# A nanobody against a Flavobacteriaceae histidine kinase

Target, a histidine kinase from Flavobacteriaceae or one domain of it: MTEQPNLSYIHQLSGGDKNFEEKLLIVLKHELPEEITQYRKNLKKKEFDAASSNIHKIKHKISILGLEKSYKVAEAYEDELREGNDDRAREFEEILRTMLAFIQQT

Starting binder, a nanobody (VHH): QVQLQESGGGLVQPGGSLRLSCAASGFTFSDHSMYWVRQAPEKGLEWVSTISSSGKYIYYKDSVKGRFTVSRDNAKNTLYLQMNSLKPEDAAQYYCATLLRPSGRPGQYRGQGTQVTVSS

Backbone model:
């Protein structure tokens, strides 16, 4: 079964406070596209240390959206990039696309 | 080891001002959104303000808009809350908080808090 982004963790953290939940989500909607854009730019330039730092930020948002398997992929990829290995780039891009589609419809 | 340390609380008269600080360590502060929550006696935690990792996106609870200002200095790993025009209903223990994943699951982390008391 393919893992899907969800708001279960955000609901848990807000304690049912819809206003707080909404503000967390709005911050995510603003920050994630900017972080992804920066990651793609750095990867294209083969700036792997910078791209790894971008992944470090993005993986926290992966976790907030309940994507536990994708978080482990991001952790591995972050480390691999620091050593010059970009083999997971396509796999990671699919995770990013899934997250972007989710936040746009939410 | 993750640490959040709030300071700057105290006793003020209605209409007074306080500036709270939150010193952060043990994680990459500039990667995380931060928020202020507060708790009055016998009440649950109440969200006050959120600031994004870069500081670009800032939100407030309606009852504090125009009176409170959140800011951050990512070079100093410090979060601030400037509180002006304080009211008795603002009296509470104030906590800075963030979401971290130190043990494989995300969790909310808060400091010890700092007490704000507004004399009536």

The site is almost entirely helical. Target Y9, L13, F20, L24 and I64 form a hydrophobic patch, H30, E31 and E34 a polar, acidic stretch, and H56, K57 and H60 a more basic one. Numbering is sequential along each chain and follows no antibody scheme.

In the starting complex, the binder's CDR1 rests against target K57, H60 and F20, and CDR2 covers the acidic stretch. CDR3 reaches from target Y9 and L13 to E68 and Y71, while framework residue W47 lies on target N19, F20 and K23.

All structures, and all gains, losses and ties, are computed rather than measured. Each variant is made from and compared with the reference, the best design so far, which at first is the starting nanobody.

1. D31Y/G104K appears to have essentially no effect on predicted binding. Y31 keeps the aspartate's contact with target K57 and adds H56, while K104, like the glycine, only grazes target E68. Hydrogen bonds from binder H32 and R101 to target H60 and S63 disappear, perhaps offsetting the added contact. The reference is unchanged.

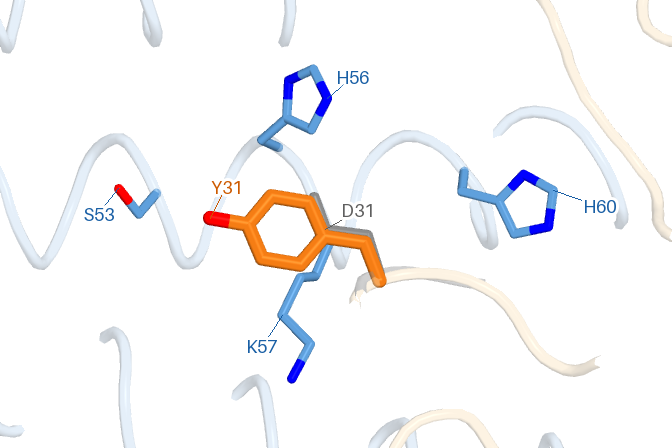
D31Y near target H56, K57 and H60, with the old side chain in gray, the new one in orange and target residues in blue. Here and below, any dashes link polar atoms that lie close in one sampled model; some don't hold up in repeat predictions, and the text doesn't count them.

2. It seems that S52N/Y57S, when placed in the reference, is highly unfavorable to predicted binding. Binder S52 originally hydrogen-bonds to target E31, and Y57 lies across target H30, E31 and E34, donating a hydrogen bond to the last. The variant cannot be placed reliably and is dropped. Serine is probably too short to replace the ring, although N52 may share the responsibility.

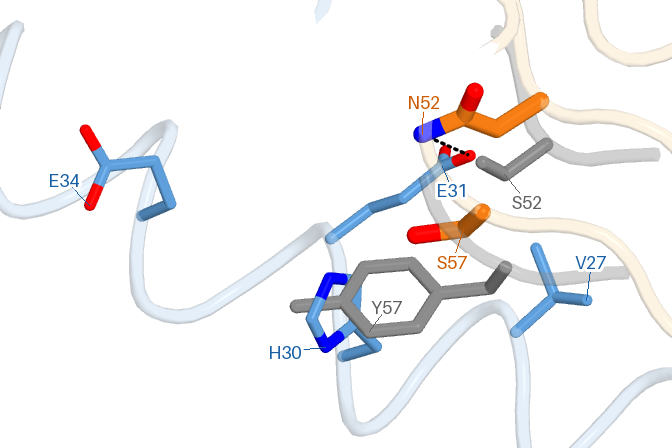
Y57S and S52N beside target V27, H30, E31 and E34.

3. Applied to the reference, D31K/Y57D strongly disfavors modelled binding and is discarded. No dependable complex emerges, but the old contacts suggest electrostatic repulsion: lysine replaces an aspartate next to target K57, and aspartate replaces a tyrosine lying on target E31 and E34.

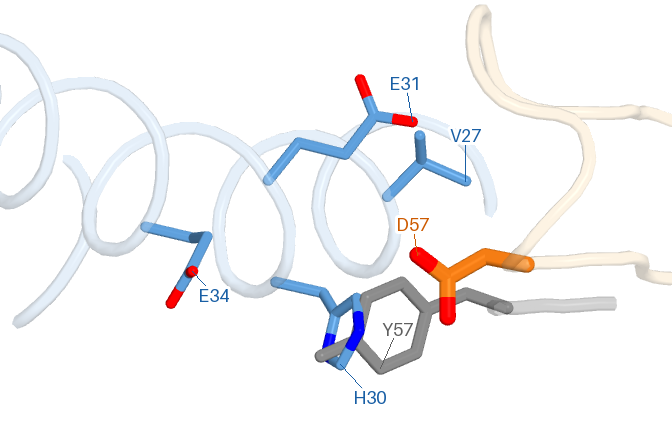
Y57D with target V27, H30, E31 and E34.

4. D31R/S53K appears to impair predicted binding severely, so the reference stands. Arginine brings positive charge to a position touching target K57, and lysine removes the serine hydroxyl that bonds to target E31. Either could matter, but the variant's placement is too uncertain to show new contacts.

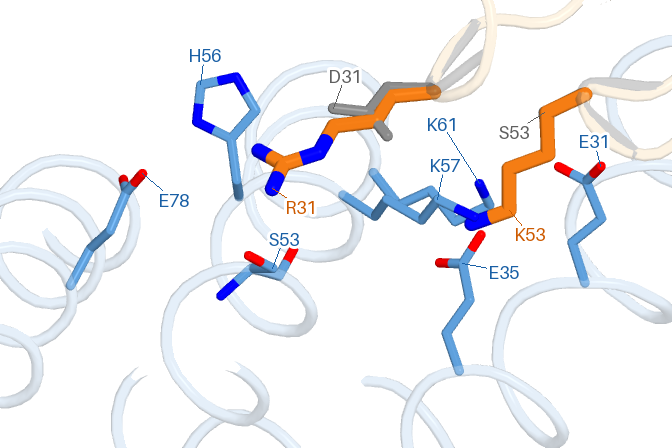
D31R/S53K laid onto the earlier design's pose, with nearby target residues including E31, E35, K57 and K61.

5. It seems that S30I/S33F is inconsequential for computed binding. Binder position 30 only brushes target K57 with either side chain. F33 reaches target L24 and I64, whereas the serine merely skims V27 and E31, yet this extra hydrophobic contact brings no evident gain. Neither mutation is kept.

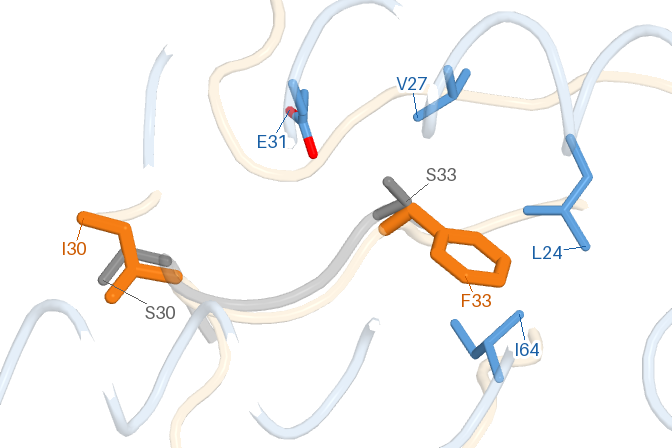
S33F and S30I with target L24, V27, E31 and I64.

6. Applied to the reference, H32Y/Q108L disfavors predicted binding. Y32 retains the histidine's contact and hydrogen bond with target H60, and L108 settles against target L13, which the glutamine hardly reaches. These contacts do not explain the decline. The starting design remains the reference.

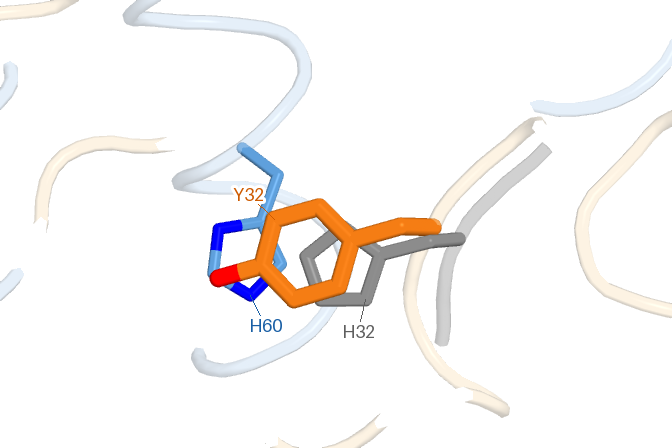
H32Y beside target H60.

7. L99I/P106L appears to improve predicted binding. Where proline meets only target Y9, L106 spans Y9, L13, S63 and I64. I99 keeps target L13, exchanges I64 for L24 and makes a backbone hydrogen bond to H60. Binder Q108 gains a hydrogen bond to the backbone of target L13, while binder H32 loses its bond to H60. Fuller coverage of the hydrophobic patch is a plausible cause, though neither mutation can be credited alone. This variant becomes the reference.

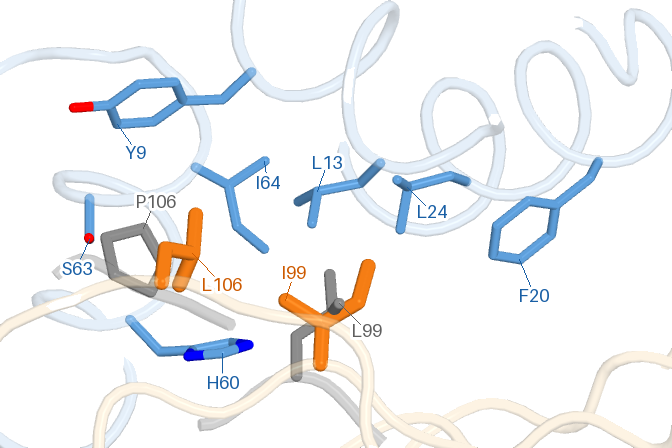
P106L and L99I among target Y9, L13, L24, H60, S63 and I64.

8. It seems that Y35D/Y57I, placed in the new reference, is unfavorable to modelled binding. D35 still touches target F20, but sets a carboxylate against a nonpolar ring. I57 keeps only target H30, giving up E31 and E34. Binder K56 also loses its salt bridge to E34, and binder Y59 its hold on target V27 and H30. A loosened CDR2 probably contributes, and the pair is set aside.

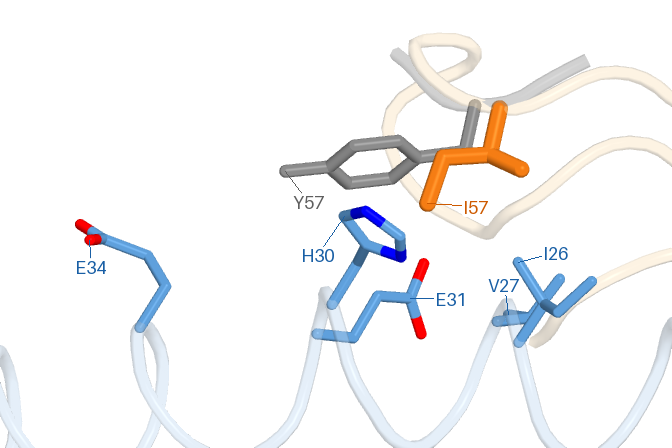
Y57I facing target I26, V27, H30, E31 and E34.

9. Applied to the reference, H32S/I99G sharply disfavors computed binding and is not retained. The mutations remove the ring resting on target H60 and the branched side chain contacting target L13 and L24. Lost packing is a reasonable inference, although the variant gives no trustworthy structure to inspect.

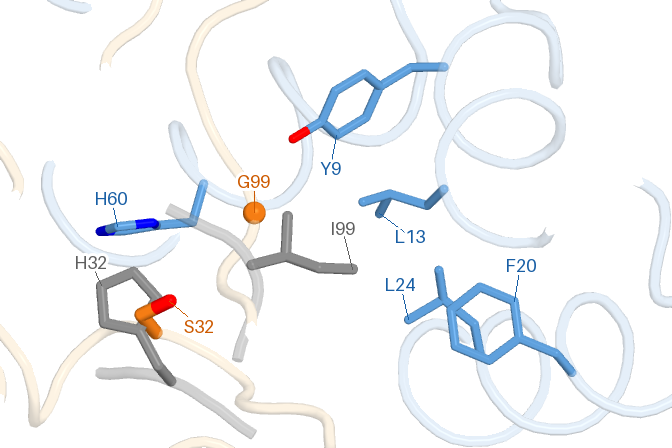
I99G and H32S with target L13, F20, L24 and H60.

10. S53K/I99V appears to impair predicted binding greatly. K53 forms a salt bridge with target E35, but forfeits the serine's hydrogen bonds to E31 and approaches the like-charged target K61. V99 contacts target S63 and I64 in place of L13, L24 and H60. The binder shifts, gaining CDR1 contacts, including a salt bridge to target K57, while its K56 and Y57 release target E34. The gains apparently fail to repay the losses, and the reference stands.

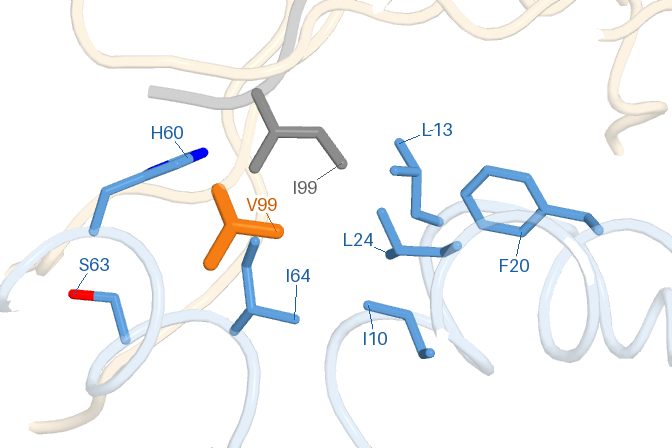
I99V among target L13, L24, H60, S63 and I64.

11. It seems that D31R/R101I is very unfavorable to predicted binding. In the reference, R101 hydrogen-bonds to target S63, pairs with E68 and leans on Y71. Isoleucine can supply neither polar interaction, and R31 may repel target K57. With no reliable model of the complex, both explanations remain tentative. The variant is dropped.

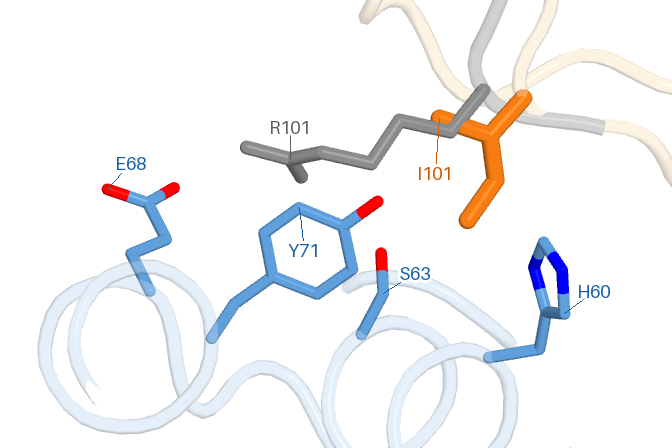
R101I near target H60, S63, E68 and Y71.

12. Applied to the reference, H32Y/S53L is predicted to be binding-neutral and is not adopted. Y32 rests on target H60 as histidine does. L53 loses the side-chain hydrogen bond to target E31, but keeps the backbone one and lies against target E31 and K57. The serine hydroxyl thus looks dispensable, suggesting that its loss alone does not account for the S53K results.

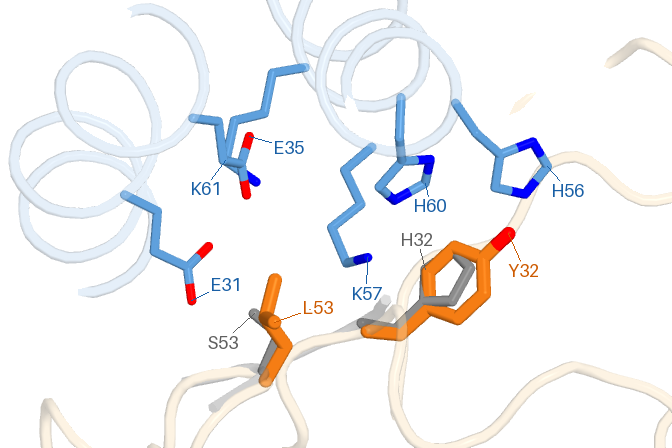
S53L and H32Y with target E31, K57, H60 and their neighbors.

13. D31N/S33Y appears to impair modelled binding. N31 stays on target K57, while Y33, unlike the serine, engages target L24, V27, L28, E31, H60 and I64, with hydrogen bonds to E31 and H60. The binder moves: its T28 and Y35 gain contacts, but its W47 leaves target N19 and K23, and its S53 loses the backbone bond to E31. Accommodating the tyrosine may cost more than it yields. The reference is retained.

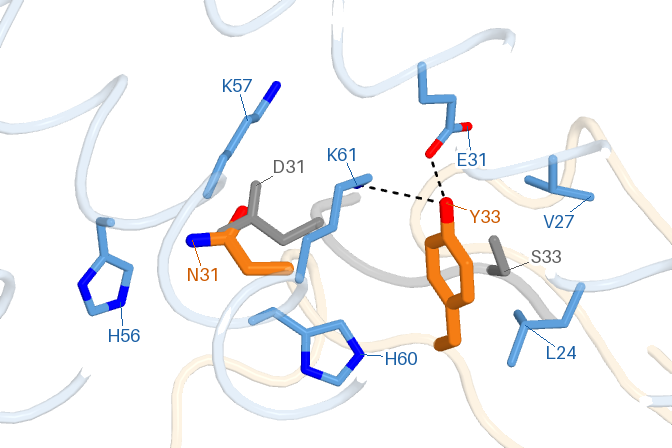
S33Y and D31N amid target L24, V27, E31, K57 and H60.

14. It seems that H32Y/Q108L, placed in a reference now carrying L99I/P106L, is highly favorable to predicted binding. Y32 stays on target H60. L108 trades the glutamine's hydrogen bond to the backbone of target L13 for contact with F20, and binder Y57 loses its packing against target E34. The same pair is detrimental in variant 6, where L108 meets L13 instead. Possibly the altered CDR3, with L106 already covering L13, lets L108 extend the hydrophobic contact. Both mutations join the reference.

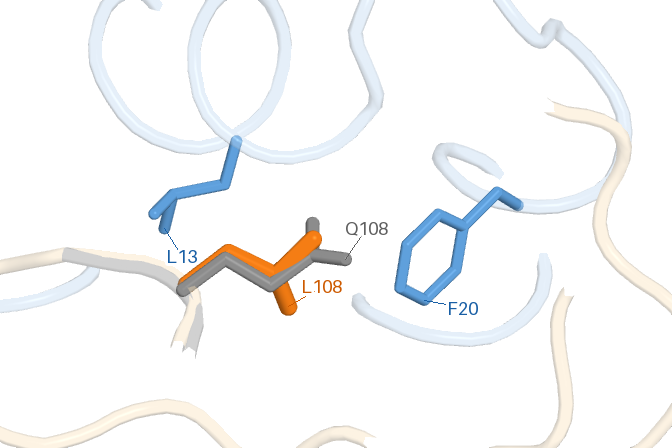
Q108L beside target L13 and F20.

15. Applied to this reference, Y35D/L106D strongly disfavors computed binding and is discarded. Binder Y35 covers target F20 and L24, and L106 covers target Y9, L13, S63 and I64. The variant has no convincing binding mode, probably because burying carboxylates on this largely nonpolar surface strips them of water without offering a countercharge.

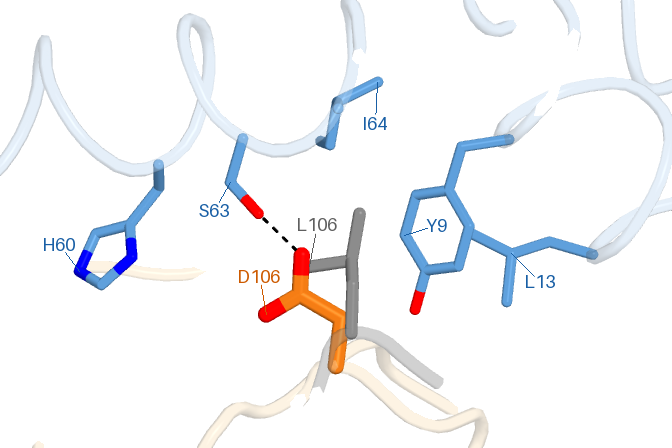
L106D with target Y9, L13, H60, S63 and I64.

16. S52F/G107L appears to impair predicted binding severely. F52 presses on target V27, H30 and E31, where serine makes little contact, and binder Y57 loses both its packing on H30 and E31 and its hydrogen bond to E34. L107, like glycine, scarcely meets target L13. The likeliest reading is that the new ring crowds out Y57. Neither mutation is kept.

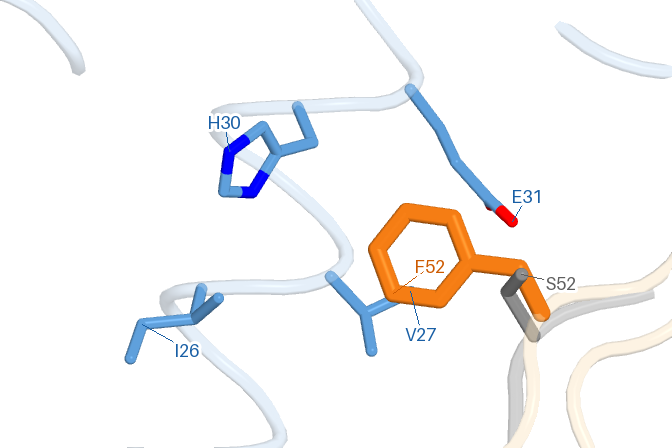
S52F against target I26, V27, H30 and E31.

17. It seems that P102L/S103F is favorable to modelled binding. Neither CDR3 position touches the target consistently before or after mutation, so direct contacts do not explain the gain. An effect on loop shape is possible, since replacing proline frees the backbone. The variant becomes the reference.

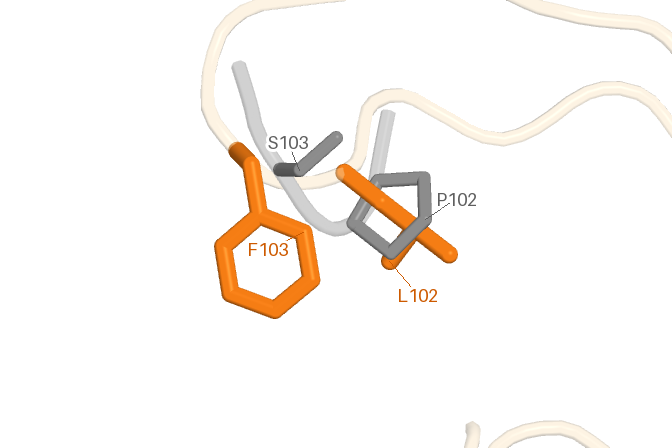
P102L and S103F, with no target residue close enough to be drawn.

18. Applied to the reference, I99L/F103G greatly disfavors predicted binding and is not retained. L99 preserves the isoleucine's contacts with target L13, L24, I64 and H60, and position 103 still has no steady partner. Binder L106 loses target S63, while binder D31 and S53 regain interactions with target K57 and E31. These small changes hardly explain so large a decline, although glycine might make the loop too flexible.

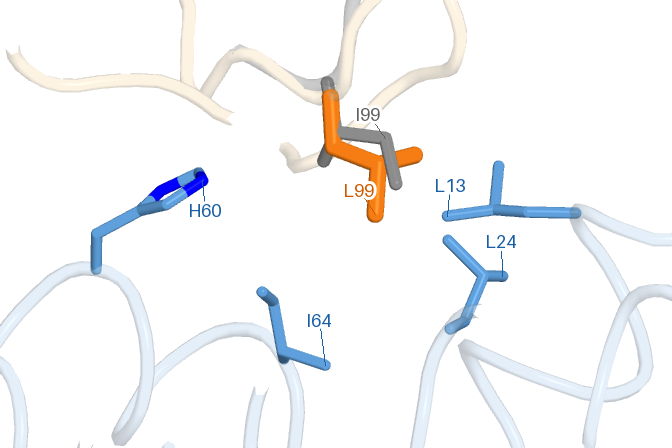
I99L among target L13, L24, H60 and I64.

The best design overall is variant 17, which carries H32Y/L99I/P102L/S103F/P106L/Q108L. Its predicted binding is far better than that of the starting nanobody, and its interface is modelled with confidence.

Final sequence: QVQLQESGGGLVQPGGSLRLSCAASGFTFSDYSMYWVRQAPEKGLEWVSTISSSGKYIYYKDSVKGRFTVSRDNAKNTLYLQMNSLKPEDAAQYYCATILRLFGRLGLYRGQGTQVTVSS

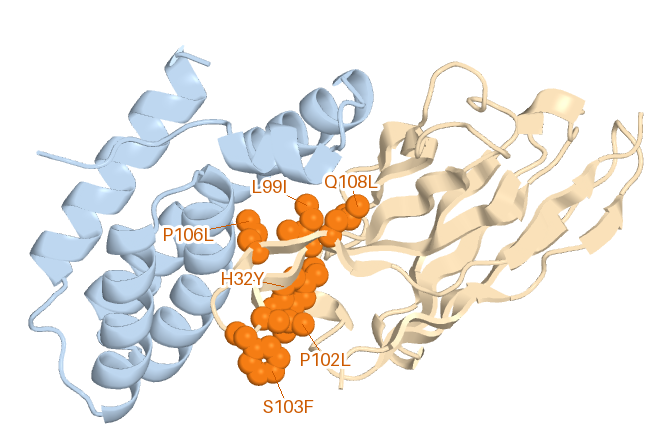
The whole final complex, with the target in pale blue, the binder in pale orange and side chains that differ from the start as orange spheres.

The predictions favor a binder that covers the target's Y9, L13, F20, L24 and I64 with nonpolar side chains. Aliphatic I99, L106 and L108 do this from CDR3, supported by aromatic Y35 and W47, while a ring at binder position 32 rests on target H60. Context matters, since H32Y/Q108L helps only once L99I/P106L is present. L102 and F103 are favored as a pair despite lacking steady target contact.

Around that patch, the favored designs keep their polar partners. Binder Y57 lies on target H30 and E31 and bonds to E34, flanked by positive K56, aromatic Y59 and a small residue at 52. Binder R101 supplies a long, positive side chain for target S63 and E68.

Because the mutations all come in pairs, the cautions are inferences. The predictions argue against aspartate at binder positions 35, 57 and 106, positive charge at 31 and 53, and shorter side chains at 57, 99 and 101. They also disfavor added bulk at 33 or 52 when it displaces established contacts, however well the new side chain itself appears to fit.